The surface this binder covers, on a DUF5655 domain-containing protein, is made mostly of β-strands and loops, with aromatic and positively charged side chains spread across it. The binder is a 64-residue miniprotein with three helices. Structures and binding outcomes alike are computed here, with no measured affinities to back them.

Target sequence: MSIEELMFFQGMPQMLPIYTTLLEQLTRRHPDITVKVSKTQISLRNRYVFAAVSLPWRKVKGWPTEYLLLTFGLSHHREHPRIVQAVEPYPNRWTHHVLLTHPNQVDQTILDWVEEAYQFALVK

Starting binder: DEEEEEELFSEYVLDLKEFVNDYLFWADDEEEFYYIAARLLEEQPDKEAVLAVLKFYFEDFFDN

Co-folded model of the target and the binder:
């Protein structure tokens, strides 16, 4: 884990275990995943960005005050109760957003969605 | 107080930042960033807000 990744969580260190759980599961399956830390997010890439995580930067009605926001990209609209937002900025390019509040929410459902995003990024 | 003023900065700018982030998720290079910028400047009514958001993301996108 890089110093940049650790510093990204300085403002909300209780979200770090969620990120480390997610990254460990993904890199175990795909050791080639690269990470880019920016001001607003940590991006996960193979050939392209397939997922990202971010921290709260404003209060959203109905959302918890502390969470890790998982974003992943698919070619289609996936509807599911855990997907709190989905947007299609380009035709057949859908960003999906999930709120994670505990490491145990990094379950097979999440990992399957991110795996689908990983595979889409390889062929898009 | 400057930090507080930024937090009270219009919900429009905050919504715009979220909207831009969904677009930039798919931006693979500088050309895609400029394409997104051009669309936003044409579509959004507050050109100054758009420019501020684009400047923020340009620094984030390219300076890392």
């Amino acid at each position: 884990m890089s110093i940049e990744e650790l510093m990204f969580f300085q403002g909300m260190p209780q979200m770090l275990p969620i990120y480390t759980t997610l990254l460990e599961q993904l890199t175990r399956r795909h050791p080639d995943i690269t990470v880019k830390v920016s001001k607003t997010q940590i991006s996960l890439r193979n050939r392209y960005v397939f997922a990202a995580v971010s921290l709260p930067w404003r209060k959203v009605k109905g959302w918890p005050t502390e969470y890790l926001l998982l974003t992943f990209g698919l070619s289609h609209h996936r509807e599911h109760p855990r997907i709190v937002q989905a947007v299609e900025p380009y035709p057949n390019r859908w960003t999906h957003h999930v709120l994670l509040t505990h490491p145990n929410q990094v379950d097979q459902t999440i990992l399957d969605w991110v795996e689908e995003a990983y595979q889409f990024a390889l062929v898009k | 107080d400057e930090e507080e003023e930024e937090e009270l900065f219009s919900e429009y700018v905050l919504d715009l930042k979220e909207f831009v982030n969904d677009y930039l998720f798919w931006a693979d290079d500088e050309e895609e960033f400029y394409y997104i910028a051009a669309r936003l400047l044409e579509e959004q009514p507050d050109k100054e807000a758009v420019l501020a958001v684009l400047k923020f993301y340009f620094e984030d996108f390219f300076d890392n």

Every substitution is in the binder, and each mutant is compared with the parent, meaning the best design up to that point.

What does Glu11Asp/Phe56Asn do to the starting design?

Prediction: The mutant underperforms in silico and is set aside. In the parent, Glu11 in helix 1 grazes the target's Arg58, and Phe56 in helix 3 rests against the target's Thr40. The mutant cannot be placed reliably on the target, so its contacts are unknown, and neither substitution can be singled out.

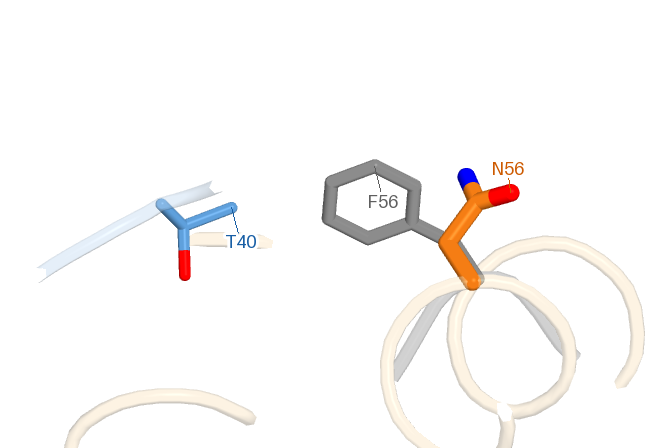
Phe56Asn beside the target's Thr40, with the old side chain in gray, the new one in orange and the target residue in blue. In every panel, a dashed line is a polar contact in that particular model; only those that persist from model to model count as bonds in the text.

How does Tyr35Lys, in helix 2, fare?

Prediction: Predicted binding is stronger, and this mutant becomes the parent. Tyr35 lies against the target's Tyr90, whereas Lys35 has no lasting contact. Elsewhere, binder Glu11 gains a salt bridge to target Arg58, and binder Asp22 and Asp60 gain hydrogen bonds to target Thr95 and Thr40, respectively. The benefit may therefore be indirect, through a change in how the binder sits.

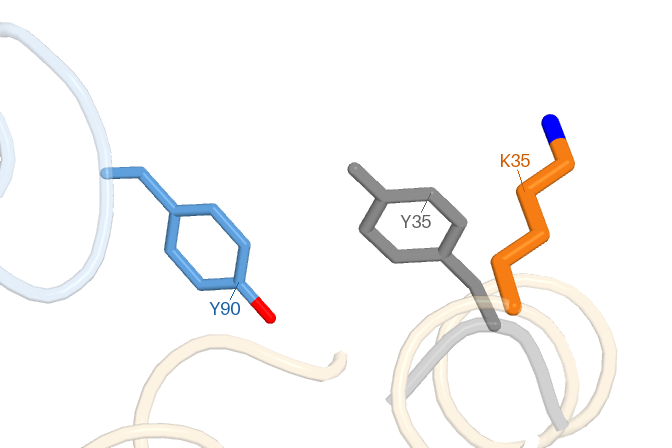
Tyr35Lys with the target's Tyr90.

What follows from Lys17Met in helix 1?

Prediction: It outperforms the parent in silico and is carried forward with Lys35. Both side chains lean on the target's Trp57, and binder Glu18 loses a hydrogen bond to target Gln85. Uncharged, hydrophobic methionine is plausibly a better partner for the indole ring, and it removes a positive charge near the target's Arg58.

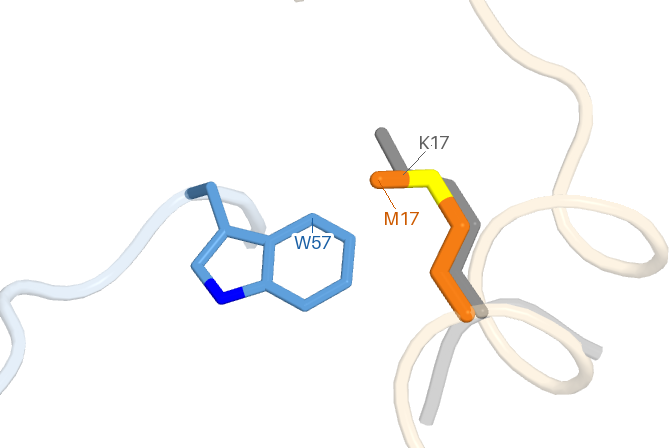
Lys17Met with the target's Trp57.

How does Glu2Ile/Asp28Asn compare with the parent?

Prediction: Predicted binding is about the same, so the parent stays. Position 2, in helix 1, has no stable contact either way. Asp28, in a binder loop, touches the target's Tyr48, hydrogen-bonds to its Arg45 and Val49, and forms a salt bridge with its Lys124. Asn28 keeps only the Tyr48 and Val49 contacts, at no evident cost.

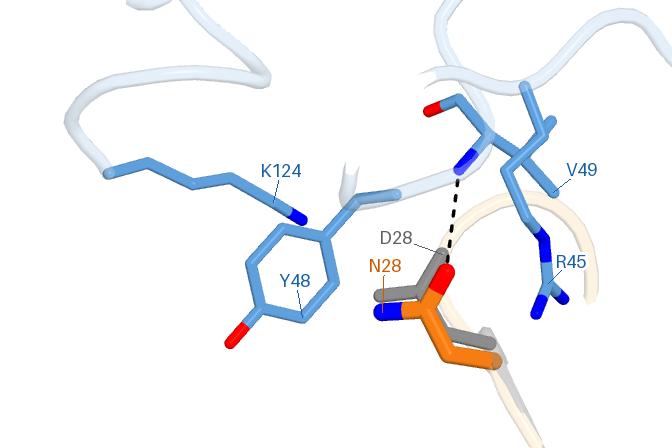
Asp28Asn among the target's Arg45, Tyr48, Val49 and Lys124.

What is the effect of Val53Ile in helix 3?

Prediction: Mutant and parent are roughly level in silico, and valine is retained. Neither side chain engages the target consistently, which probably explains why an extra methylene group matters little.

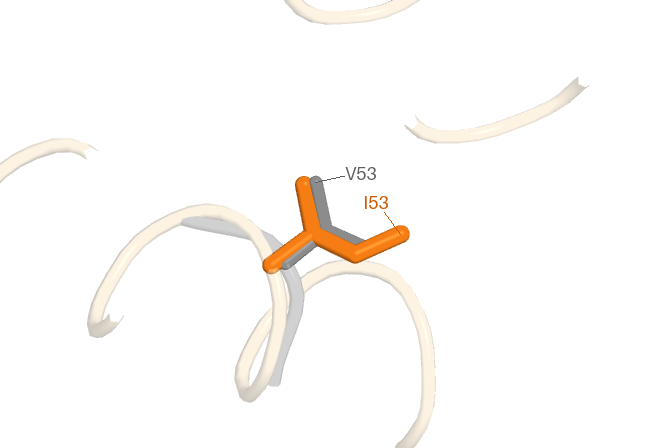
Val53Ile, with no target residue near enough to be drawn.

What does Asp28Asn do alone?

Prediction: It leaves predicted binding essentially unchanged and is not adopted. Asn28 preserves the contacts with the target's Arg45, Tyr48 and Val49 but gives up the salt bridge to Lys124. That ion pair appears dispensable when a neutral side chain of similar shape stands in.

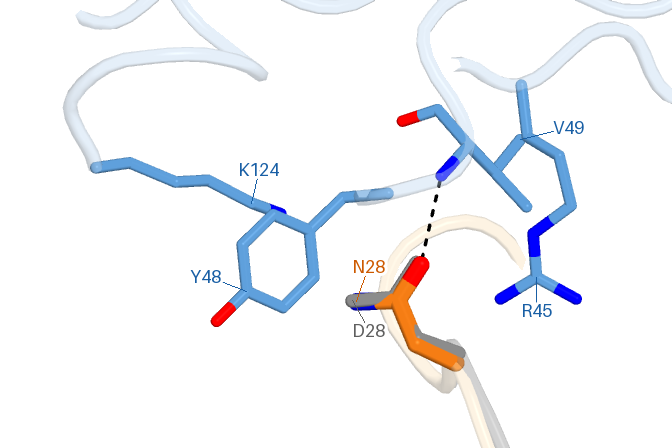
Asp28Asn with the target's Arg45, Tyr48, Val49 and Lys124.

How does the design respond to Ile36Phe in helix 2?

Prediction: Predicted binding is weaker, so Ile36 stays. Isoleucine sits against the target's Tyr90, which the larger phenylalanine only brushes. Binder Tyr23 gains a hydrogen bond to the backbone of target Pro89, but binder Asp28 loses those to target Arg45 and Val49. The rigid ring may fit poorly here and shift the binder.

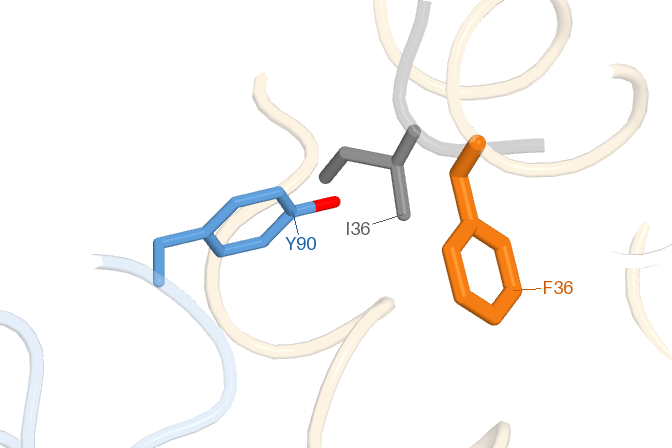
Ile36Phe with the target's Tyr90.

What happens with Met17Asp?

Prediction: This mutant underperforms by a wide margin in silico, and methionine is kept. Asp17 still touches the target's Trp57, but binder Glu11 and Asp15 both lose their salt bridges to target Arg58, despite some gains at target Thr95 and Lys39. A short carboxylate probably covers the ring poorly, and another acid on this acidic helix may unsettle the pairing with Arg58.

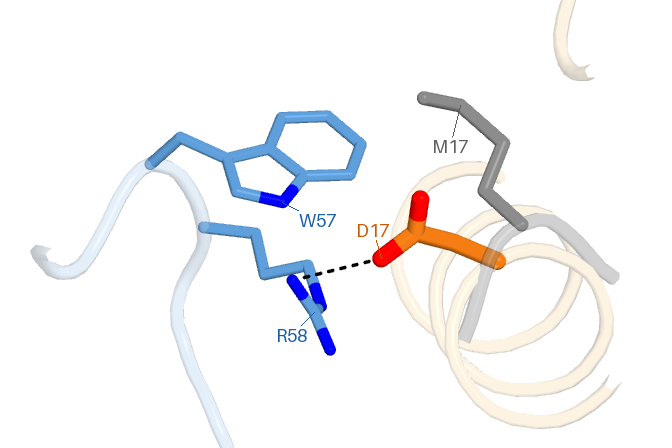
Met17Asp with the target's Trp57 and Arg58.

And Glu18Lys, one position along?

Prediction: Weaker predicted binding leaves the parent in place. Glu18 lies on the target's Trp57 and forms a salt bridge with its Arg58. Lys18 loses the bridge and scarcely reaches the ring, while binder Asp60 stops packing against target Thr40. A positive charge beside Arg58 is a likely cause.

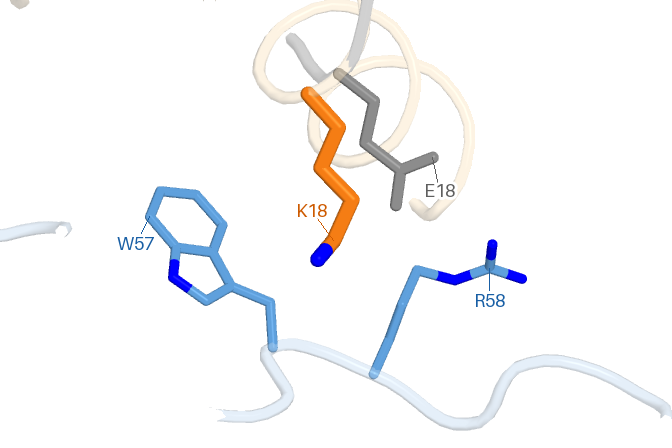
Glu18Lys with the target's Trp57 and Arg58.

Where does Asp28Asn/Phe58His stand?

Prediction: It performs much like the parent in silico and is not taken forward. Asn28 holds on to the target's Arg45 and Tyr48 but lacks the links to Val49 and Lys124. Position 58, in helix 3, makes no persistent target contact as either residue.

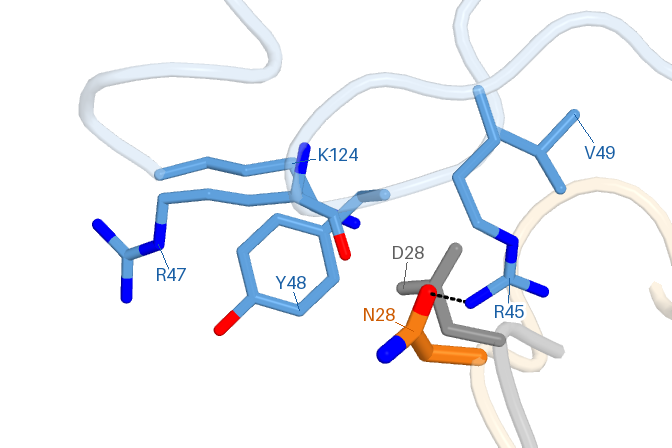
Asp28Asn with the target's Arg45, Arg47, Tyr48, Val49 and Lys124.

What comes of Phe25Met in helix 1?

Prediction: Predicted binding is far weaker, and Phe25 remains. Its ring covers a broad patch formed by the target's Val49, Phe50, Ala51, Thr71, Phe72, Gly73 and Thr95. Methionine reaches only Phe72, Gly73 and Thr95. Binder Tyr23, Asp60 and Phe61 also lose packing, though binder Arg39 gains a hydrogen bond to target Pro89. Hydrophobicity alone seems insufficient, since a slender chain cannot cover these strands as a flat ring does.

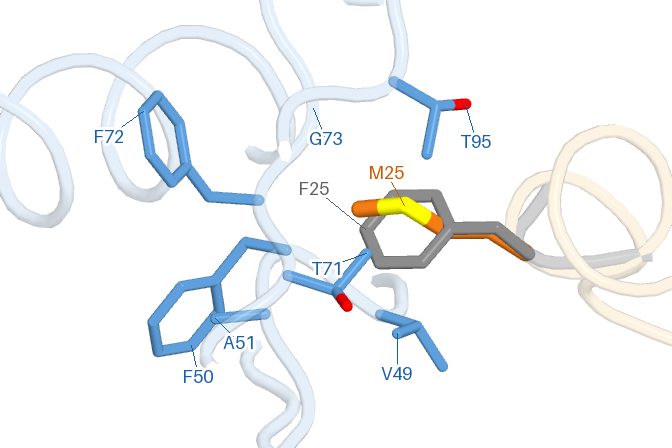
Phe25Met with the target's Val49, Phe50, Ala51, Thr71, Phe72, Gly73 and Thr95.

How does Tyr12Gly/Asp28Asn perform?

Prediction: It underperforms in silico and is dropped. Asn28 again loses only the salt bridge to the target's Lys124, a change tolerated alone, which points to Tyr12Gly. Contacts do not explain this, as position 12 has no steady target partner before or after. Flexible glycine may instead destabilize helix 1.

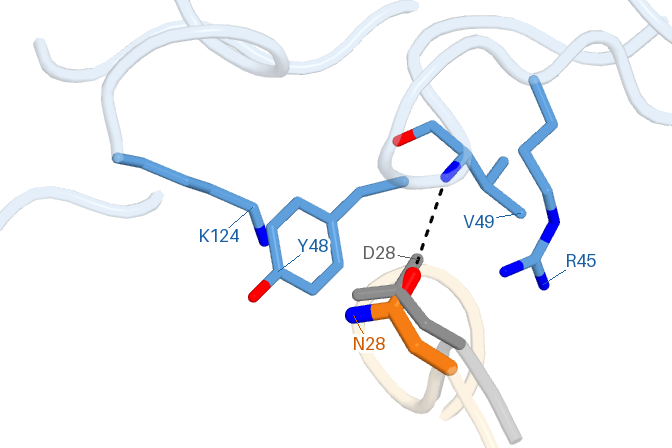
Asp28Asn near the target's Arg45, Tyr48, Val49 and Lys124.

What does Glu18Leu do?

Prediction: The parent is retained, because predicted binding is weaker. Leucine maintains contact with the target's Trp57 but cannot pair with its Arg58. Binder Glu11 loses its bridge to Arg58 too, while binder Trp26 gains contact with target Lys124. Added hydrophobic bulk apparently does not repay the lost interactions with the arginine.

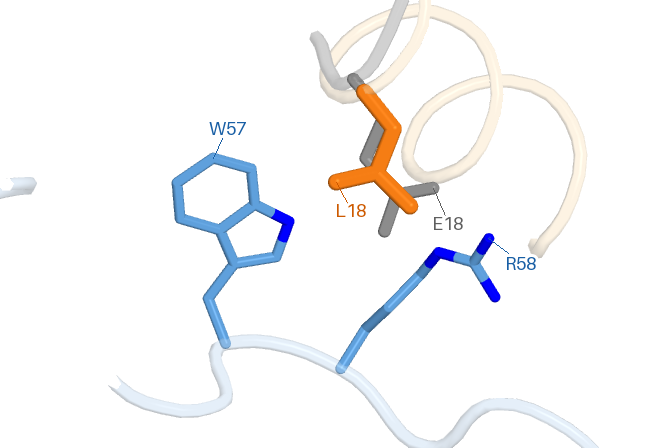
Glu18Leu with the target's Trp57 and Arg58.

What is the result of Tyr23Ile in helix 1?

Prediction: In silico it underperforms, and tyrosine stays. Both residues contact the target's Pro89 and Tyr90. Elsewhere, binder Glu18 gains packing against target Arg58, and binder Asp28 loses its hydrogen bond to target Val49. These contacts give no clear explanation, though an aromatic ring may match the proline and tyrosine rings better.

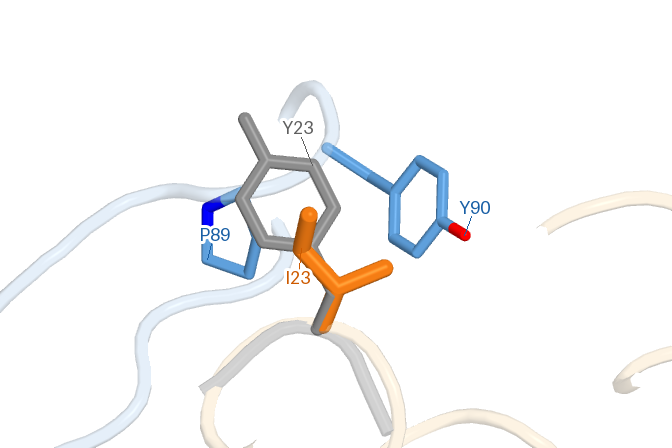
Tyr23Ile with the target's Pro89 and Tyr90.

How does Glu18Ala/Phe61Trp compare?

Prediction: Predicted binding is stronger, and both substitutions enter the parent. Ala18 nestles against the target's Trp57 and Arg58, although the salt bridges from binder positions 11 and 18 disappear. In helix 3, Trp61 repeats the contacts of Phe61, resting on target Gln41 and hydrogen-bonding through its backbone to target Lys36. Small, helix-favoring alanine may fit more closely, or the larger ring may cover more surface, but neither substitution is tested alone.

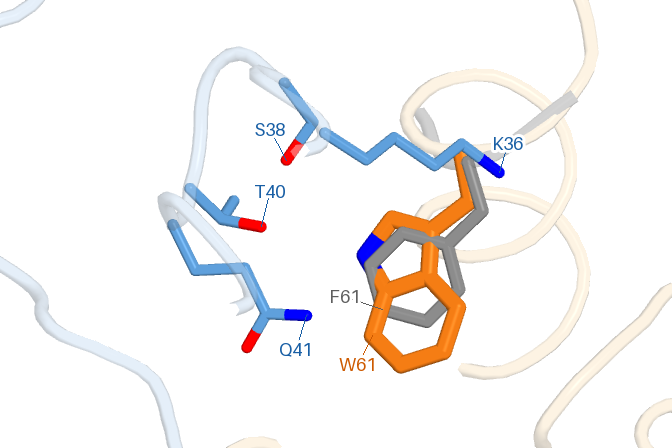
Phe61Trp with the target's Lys36, Ser38, Thr40 and Gln41.

What happens with Asp28Arg?

Prediction: It underperforms the parent in silico, so Asp28 is kept. Arg28 retains contact with the target's Arg45 and Tyr48, adding a hydrogen bond to Tyr48, but loses Val49 and Lys124. Binder Asp60 and Trp61 lose packing as well, while binder Trp26 gains some on Lys124. Since asparagine is tolerated, arginine's length or positive charge in this basic region is a likelier cause than the missing salt bridge.

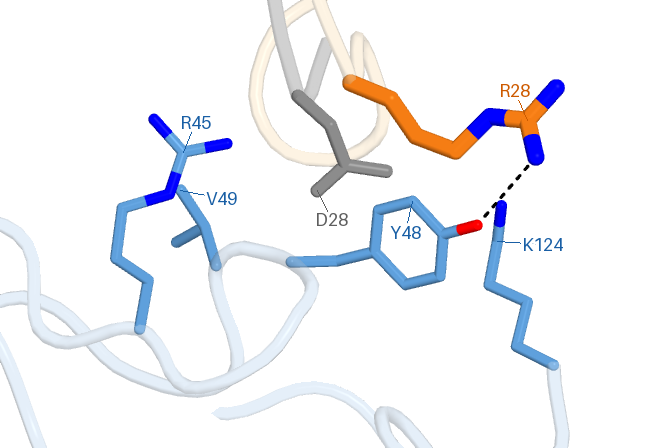
Asp28Arg with the target's Arg45, Tyr48, Val49 and Lys124.

The best design overall is Lys17Met/Glu18Ala/Tyr35Lys/Phe61Trp. Its predicted binding is far stronger than that of the starting binder, and its interface is modelled with confidence.

Final sequence: DEEEEEELFSEYVLDLMAFVNDYLFWADDEEEFYKIAARLLEEQPDKEAVLAVLKFYFEDWFDN

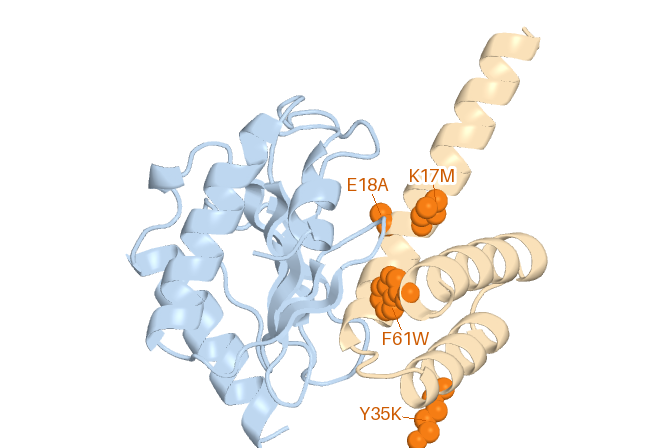
The whole final complex, with the target in pale blue, the binder in pale orange and the side chains that differ from the start as orange spheres.

For this target, the predictions favor an interface carried mainly by binder helix 1, with the broad ring of Phe25 over the strands and hydrophobic Met17 on the target's Trp57. Around the target's Tyr90, they prefer binder Tyr23 and Ile36, with lysine over tyrosine at position 35. They also favor small Ala18 together with Trp61, and accept either aspartate or asparagine at position 28.

Several positions that are never varied complete the modelled interface. Binder Leu14 and Asp15 meet the target's Trp57–Arg58 loop, binder Asp22 and Trp26 engage the area around target Thr95, and binder Asp60 hydrogen-bonds to the target's Ser38–Thr40 loop.

The predictions argue most strongly against methionine at binder position 25 and aspartate at 17. They also disfavor lysine or leucine at 18, isoleucine at 23, arginine at 28, phenylalanine at 36, the Glu11Asp/Phe56Asn pair and, probably, glycine at 12.